# Editing a minibinder against a SET domain methyltransferase

The target is a SET domain-containing protein-lysine N-methyltransferase from the Bacteroidota/Chlorobiota group.

Target sequence: MTNLTYLLTDFSRLLFIKKSNIPRAGLGLYTSKKILKGEIIAEYQGKIYSWDKCLERAYDEDKEGYVFYIDKEHCIDAYDYPESLARYANDAEGYYRVKGIKNNSEYITKNGSVFIVATCDINSYSEIFTPYGEQYWEDFEPDDDMD

Starting binder: SLIDKAIELLEEIKEGIESEEFAEKIDEIIEDLRERKDEFESPGIRNIMLEFEEDDDGNMELTLDVSVIDGSDLIVIEYVIIADSDGNVTAFIR

Predicted complex (target, then binder):
């Protein structure tokens, strides 16, 4: 059994982007180094808007998909922030699942900021998975683009 | 450049491959990387991830993900080569 893995980048960076191991999830967030339980992995950075403004941006500007809801007056919109890598973290235990793949982090809200924090040790070159919450998946409508 | 480094690694992996068909698919990736090098580097490459696995039954998988900056988004071009234990080789870009 042979396993070779190479990450090429111009910077020494902890996190990188690759296609997700979760079907239909698109891009995923990965670590290049081991992360210990309890470490802060990333901040969900973006522009602070009210929920109403986020809905307006989604409807009028087609800018949706990267909003973290804190309350009706404080939402973090990462749509215009591709370097806010937390926006690429997927839920391994949502609608689409793969045997043996489980969430390994969680979102923590502190003083109006949102962080991804490891809930277990995460090995190098592993995908970071964070639960989105039950309500997100209850409203989820899967695309009908089966290959 | 990151593209040139990826090509070097692909050449090294190819040297260890006994399947002529698998090696030919690696050469096809190398050729495509050379042809598209400016296309990838003009907006900018965030990272390239190259993975190769061979199991004890002889199944092989190679993936090369080129993550490219595209305005406010990232786009990933992923090259895939898969061989089963019977030597059947499939290659595609996704």
């Amino acid at each position: 059994m042979t396993n070779l893995t190479y990450l090429l980048t111009d910077f020494s960076r902890l996190l990188f982007i690759k296609k997700s191991n979760i079907p239909r999830a698109g891009l995923g967030l990965y670590t290049s180094k081991k992360i210990l339980k309890g470490e802060i992995i990333a901040e969900y950075q973006g522009k602070i808007y009210s929920w109403d403004k986020c809905l307006e941006r989604a409807y009028d500007e087609d800018k949706e998909g990267y909003v973290f809801y804190i309350d009706k007056e404080h939402c973090i919109d990462a749509y215009d922030y591709p370097e806010s890598l937390a926006r690429y973290a997927n839920d391994a235990e949502g609608y689409y699942r793969v045997k043996g793949i489980k969430n390994n982090s969680e979102y923590i809200t502190k003083n109006g900021s949102v962080f991804i924090v490891a809930t277990c040790d995460i090995n190098s070159y592993s995908e970071i998975f964070t639960p989105y919450g039950e309500q997100y998946w209850e409203d989820f409508e899967p695309d009908d683009d089966m290959d | 450049s990151l593209i040139d480094k990826a090509i070097e690694l692909l050449e090294e992996i190819k040297e260890g491959i006994e399947s002529e068909e698998f090696a030919e698919k690696i050469d096809e990736i190398i050729e495509d990387l050379r042809e598209r090098k400016d296309e990838f580097e003009s907006p900018g490459i965030r990272n390239i991830m190259l993975e190769f696995e061979e199991d004890d039954d002889g199944n092989m998988e190679l993936t090369l993900d080129v993550s490219v900056i595209d305005g406010s988004d990232l786009i990933v071009i992923e090259y895939v080569i898969i061989a089963d234990s019977d030597g059947n080789v499939t290659a595609f870009i996704r």

All structures and outcomes here are computed rather than measured, with each effect judged by comparing the scores of predicted interfaces.

## Trial 1: Met49Arg, Leu50Tyr and Phe52Asp

Making three hydrophobic positions in the binder's first strand more polar is inferior by the score to the starting design, which remains the reference. Neither version is placed reliably on the target, so contacts cannot explain the drop.

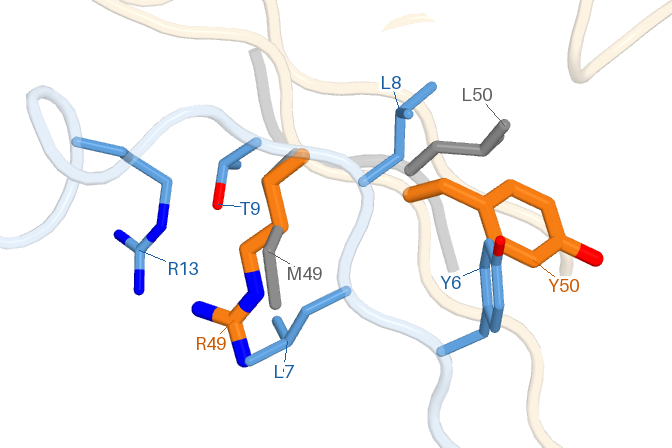
Met49Arg and Leu50Tyr near the target's Tyr6, Leu7 and Leu8, with old side chains gray (overlaid on the new pose), new ones orange and target residues blue. These views use one predicted model apiece and draw its polar contacts as dashes; only those that persist from model to model count as bonds in the text.

## Trial 2: Glu54Gln

Glu54Gln leaves the score about level. It removes a negative charge farther along the same strand, but the binder's placement stays uncertain, and the edit is not kept.

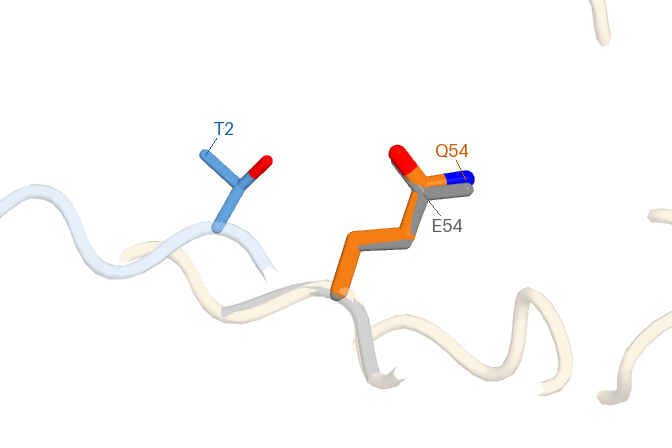
Glu54Gln beside the target's Thr2, with the old binder overlaid on the new pose.

## Trial 3: Leu50Lys

By the score, Leu50Lys is inferior. With no dependable pose to inspect, we can only infer that this strand position suits a hydrophobic side chain better than a charged one.

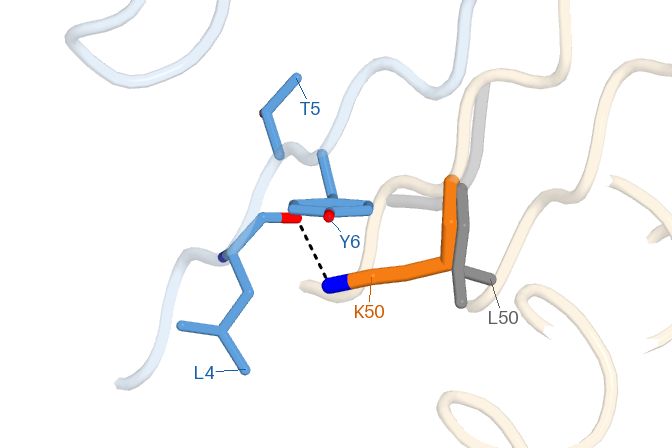
Leu50Lys near the target's Leu4, Thr5 and Tyr6, with the old binder overlaid on the new pose.

## Trial 4: Ser72Asn

Ser72Asn, in a binder loop, is superior by the score and becomes the reference. The binder now has a credible pose, in which Asn72 hydrogen bonds to the target's Asp80 and, through its backbone, to the target's Arg87. Asparagine reaches farther than serine, and its amide can donate a hydrogen bond to a carboxylate, which may anchor the loop.

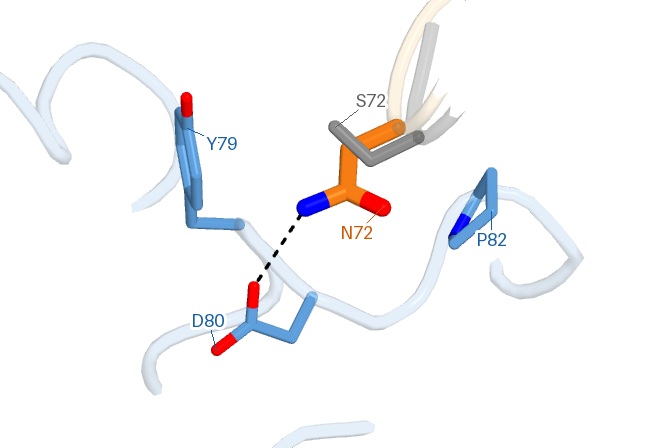
Ser72Asn with the target's Tyr79, Asp80 and Pro82.

## Trial 5: Ile13Met, Phe52Val and Asp56Arg

This trio scores as inferior and is discarded. In the reference, Ile13 in the binder's first helix grazes the target's Leu4, while Phe52 rests against the target's Thr2 and Leu4 and pairs backbones with the latter. The binder's loop residue Asp56 hydrogen bonds to the backbone of the target's Met1. The variant's pose is unreliable, and no single edit can be blamed.

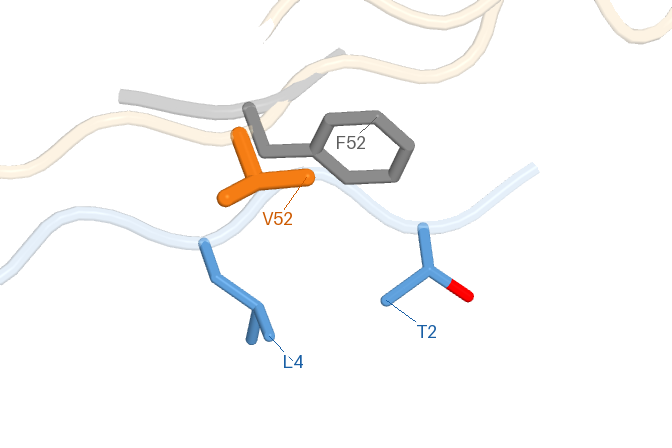
Phe52Val with the target's Thr2 and Leu4.

## Trial 6: Leu50Arg

The score rates Leu50Arg far inferior. The binder's Leu50 lies against the target's Tyr6, and their backbones hydrogen bond like neighboring strands in a sheet. With arginine, the pose becomes uncertain. Arginine has the same backbone groups, so the likely problem, as with lysine, is a long, charged side chain in a nonpolar spot.

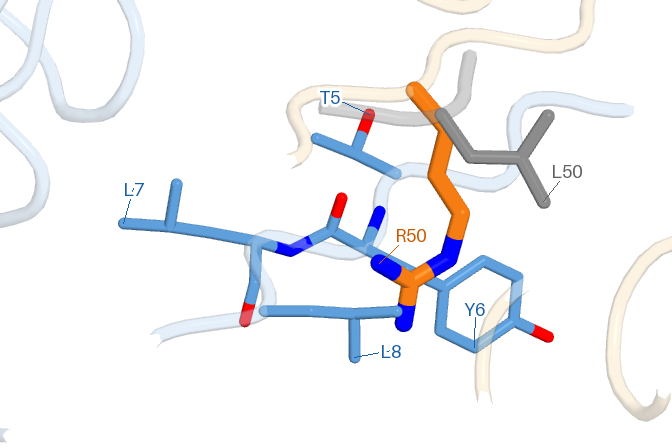
Leu50Arg near the target's Thr5 through Leu8, overlaid on the reference pose.

## Trial 7: Leu2Pro, Asn47Thr and Asn72Ser

Together these edits are inferior by the score. In the reference, Leu2 in the binder's first helix contacts the target's Leu8, Thr9 and Asp10. The binder's Asn47, in the first strand, meets the target's Leu7 and hydrogen bonds to the backbone of its Ile17. The variant has no dependable placement. Undoing Ser72Asn could account for that, though the other edits may contribute.

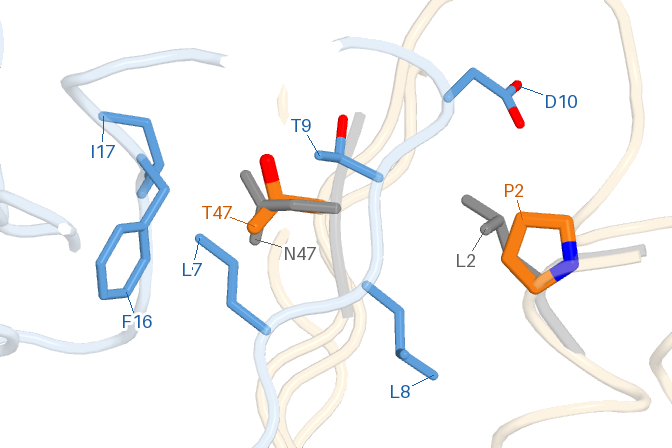
Asn47Thr and Leu2Pro near the target's Leu7 through Asp10, Phe16 and Ile17, overlaid on the reference pose.

## Trial 8: Lys5Gly, Leu50Trp and Phe52Met

The result is far inferior by the score, with no trustworthy pose. The binder's Lys5 only brushes the target's Leu8, but glycine could loosen the helix it sits in. Tryptophan may also be too bulky for leucine's place beside the target's Tyr6, and methionine changes the surface offered to its Thr2 and Leu4. These effects cannot be separated.

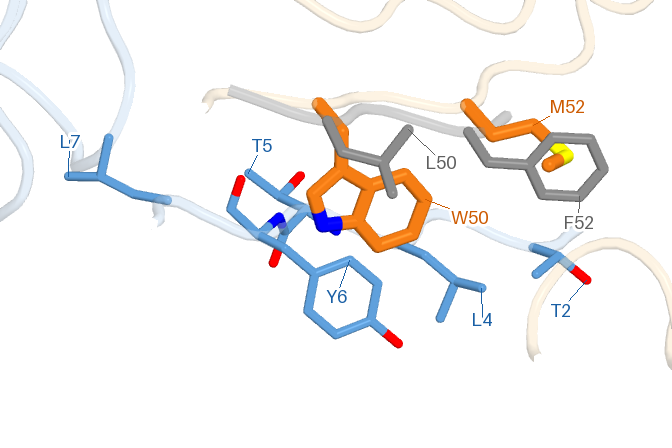
Leu50Trp and Phe52Met near the target's Thr2 and Leu4 through Leu7, overlaid on the reference pose.

## Trial 9: Met49Leu, Ser67Ala and Leu74Ile

This combination is far superior by the score, and all three edits enter the reference. Leu49 keeps methionine's contacts with the target's Leu7, Phe16, Lys18 and Tyr125, losing the one with Thr5. In the binder's second strand, Ala67 trades serine's hydrogen bond to the backbone of the target's Ile17 for a light touch. In the third, Ile74 adds the target's Leu27 to existing contacts with Ile17 and Tyr88.

Elsewhere, the binder's Arg46 no longer sits near the like charge of the target's Arg13. It now contacts the target's Phe11 and hydrogen bonds to its Thr9 and Leu15 backbone. A snugger hydrophobic fit and less repulsion are plausible reasons for the gain, but no edit earns individual credit.

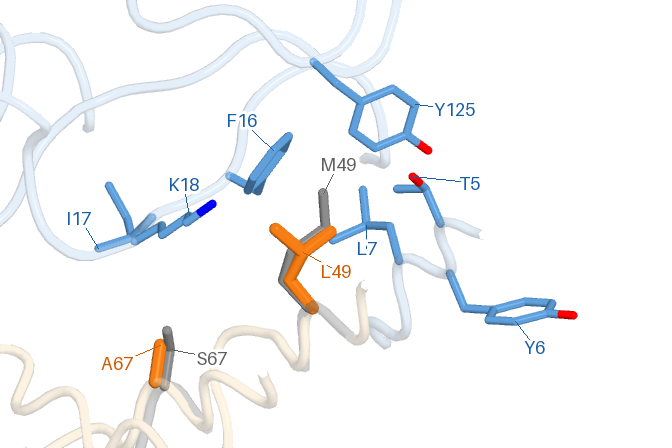
Met49Leu and Ser67Ala with target residues including Leu7, Phe16, Ile17, Lys18 and Tyr125.

## Trial 10: Arg46Gln, Glu51Gln and Glu53Gln

Three glutamines in the first strand prove superior by the score and are carried forward. Gln46 gives up arginine's hydrogen bonds and only skims the target's Thr9, Arg13, Ile17 and Leu85. Gln51 replaces a salt bridge to the target's Lys18 with a hydrogen bond and adds contact with its Thr5. Position 53 stays at the fringe of the target's Thr2 and Asn3.

The binder's Ile74 also gains a backbone hydrogen bond to the target's Tyr88. Shedding net negative charge might help against this acidic target, but the contacts do not clearly explain the improvement.

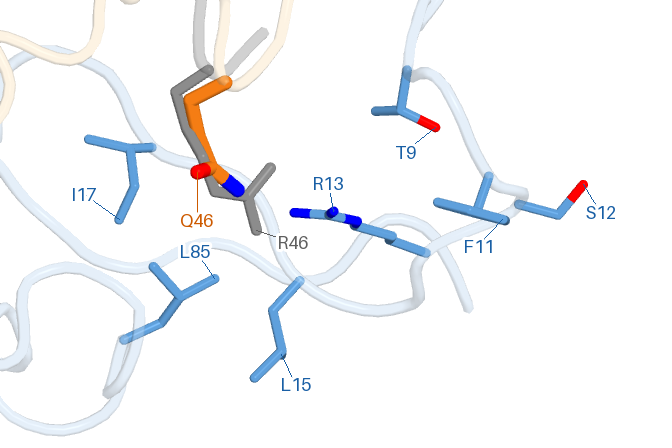
Arg46Gln with target residues including Thr9, Phe11, Arg13, Leu15, Ile17 and Leu85.

## Trial 11: Ile74Leu

Restoring leucine makes little difference to the score, so Ile74 stays. Leucine still meets the target's Ile17 and Tyr88, but loses the contact with its Leu27 and the backbone hydrogen bond to Tyr88. Either isomer seems to serve, suggesting that Leu74Ile was not the main source of the gain in trial 9.

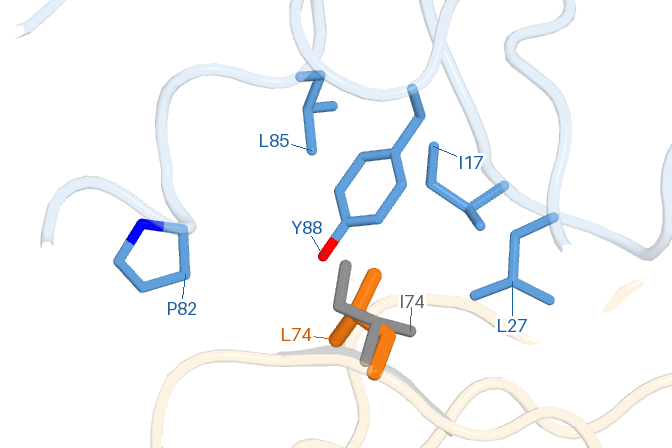
Ile74Leu with the target's Ile17, Leu27, Pro82, Leu85 and Tyr88.

## Trial 12: Phe52Pro

Phe52Pro scores about the same as the reference and is not adopted. Proline, which lacks a backbone NH, loses the pairing with the target's Leu4 and touches its Met1 and Tyr6 instead. The binder's Glu54 and Asp56 lose their hydrogen bonds to the target's first two residues, while its Ile13 and Ile17 pick up the target's Met1. The target's N-terminus appears able to rearrange, so the phenylalanine ring is not essential.

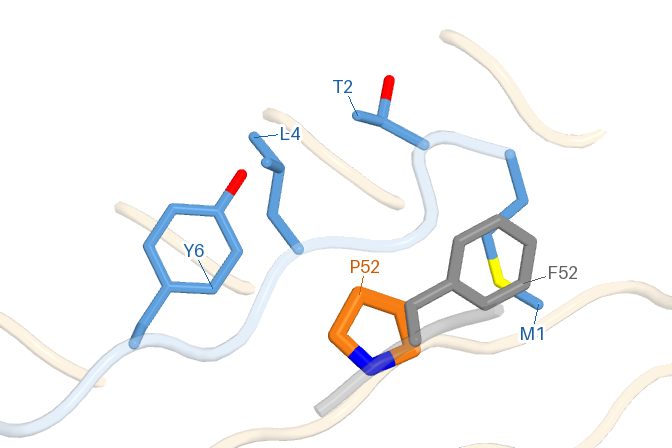
Phe52Pro with the target's Met1, Thr2, Leu4 and Tyr6.

## Trial 13: Leu50Asn, Asp55Trp and Asn72Met

By the score, this set is far inferior, and the pose turns uncertain. The binder's Asp55, in the first strand, has only slight contact with the target's Met1, so the other edits are likelier causes. Asn50 offers the target's Tyr6 a polar group in place of leucine. Met72 cannot reproduce the amide hydrogen bond to the target's Asp80, beside Tyr79.

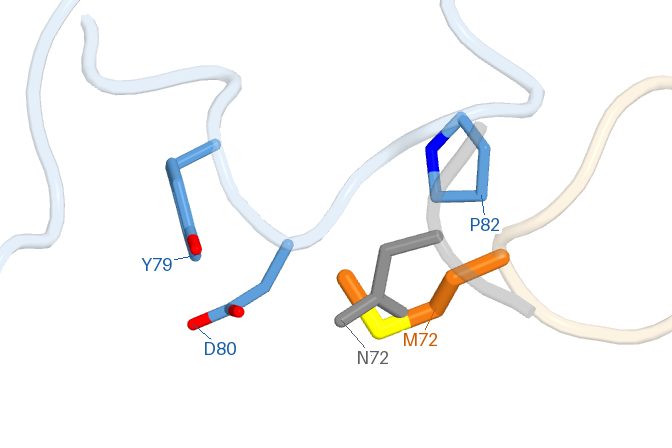
Asn72Met with the target's Tyr79, Asp80 and Pro82.

## Trial 14: Glu54Ile

The score is essentially unchanged by Glu54Ile, and the reference stands. Isoleucine preserves the backbone hydrogen bond with the target's Thr2 and adds packing against it, while the binder's Gln51 loses touch with the target's Thr5. Since glutamine was also neutral, the side chain here seems to matter little.

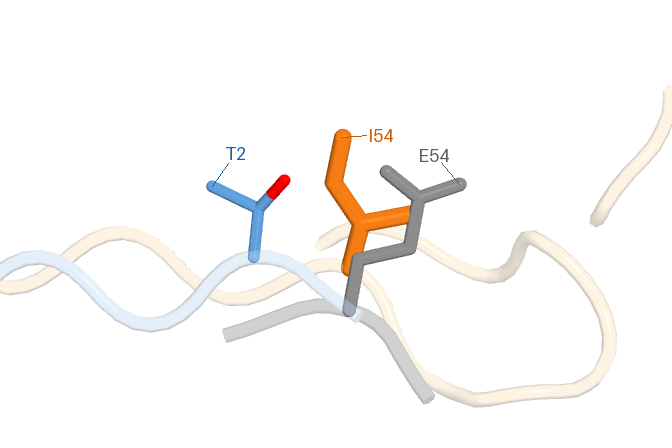
Glu54Ile with the target's Thr2.

## Trial 15: Asn72Asp

Asn72Asp is far inferior by the score. The binder shifts, and Asp72 leaves the target's Tyr79, Asp80 and Arg87, merely grazing its Leu36. The binder's Asn47 also loses the target's Phe16 and Ile17. Aspartate has nearly the same shape as asparagine, but replaces a hydrogen bond donor with a negative charge that probably repels the target's Asp80.

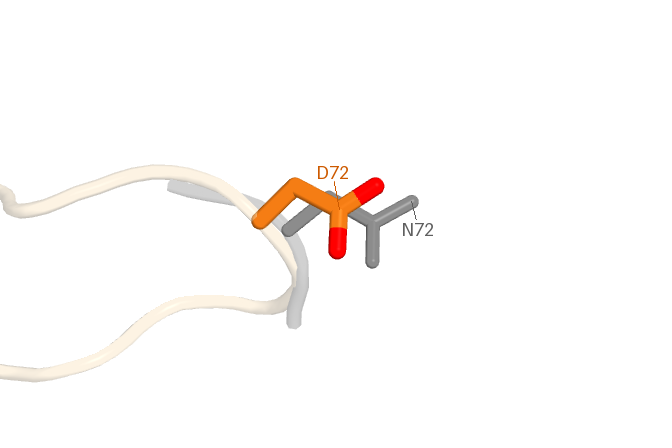
Asn72Asp, with the old binder overlaid on the new pose and no target residue close enough to draw.

## What this target wants from a binder

The best design comes from trial 10 and carries Arg46Gln, Met49Leu, Glu51Gln, Glu53Gln, Ser67Ala, Ser72Asn and Leu74Ile. It is far superior to the start by the score, and its interface is confidently predicted.

Final binder: SLIDKAIELLEEIKEGIESEEFAEKIDEIIEDLRERKDEFESPGIQNILLQFQEDDDGNMELTLDVAVIDGNDIIVIEYVIIADSDGNVTAFIR

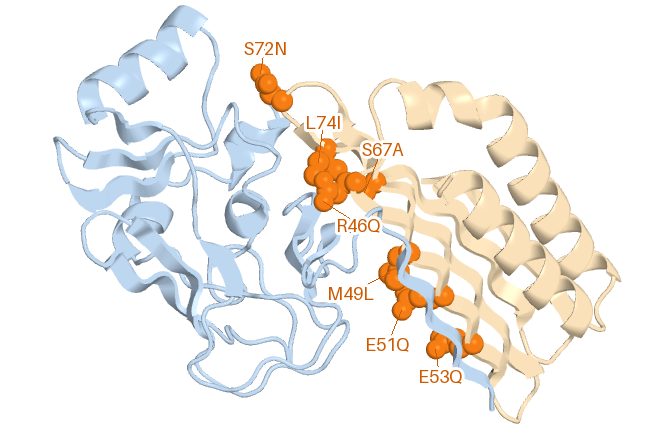
The final complex, with the target pale blue, the binder pale orange and side chains that differ from the start as orange spheres.

The predictions favor a strand that pairs with the target's N-terminal strand: the binder's Ile48, Leu50, Phe52 and Glu54 bond through their backbones to the target's Leu8, Tyr6, Leu4 and Thr2. Leucine is preferred at binder position 50, while positions 52 and 54 tolerate some change. The binder's Leu49 supplies a hydrophobic side chain for the target's Leu7, Phe16 and Tyr125. Glutamines at binder positions 46, 51 and 53 are favored as a group.

At a second patch, the predictions favor the neutral amide of the binder's Asn72 facing the target's Asp80. Next to it, the binder's Asp73 forms a salt bridge with the target's Arg87, though no trial tests this. Binder position 74 takes isoleucine or leucine against the target's Ile17 and Tyr88.

The clearest things to avoid, by these predictions, are a positive charge at binder position 50 and a negative one at position 72.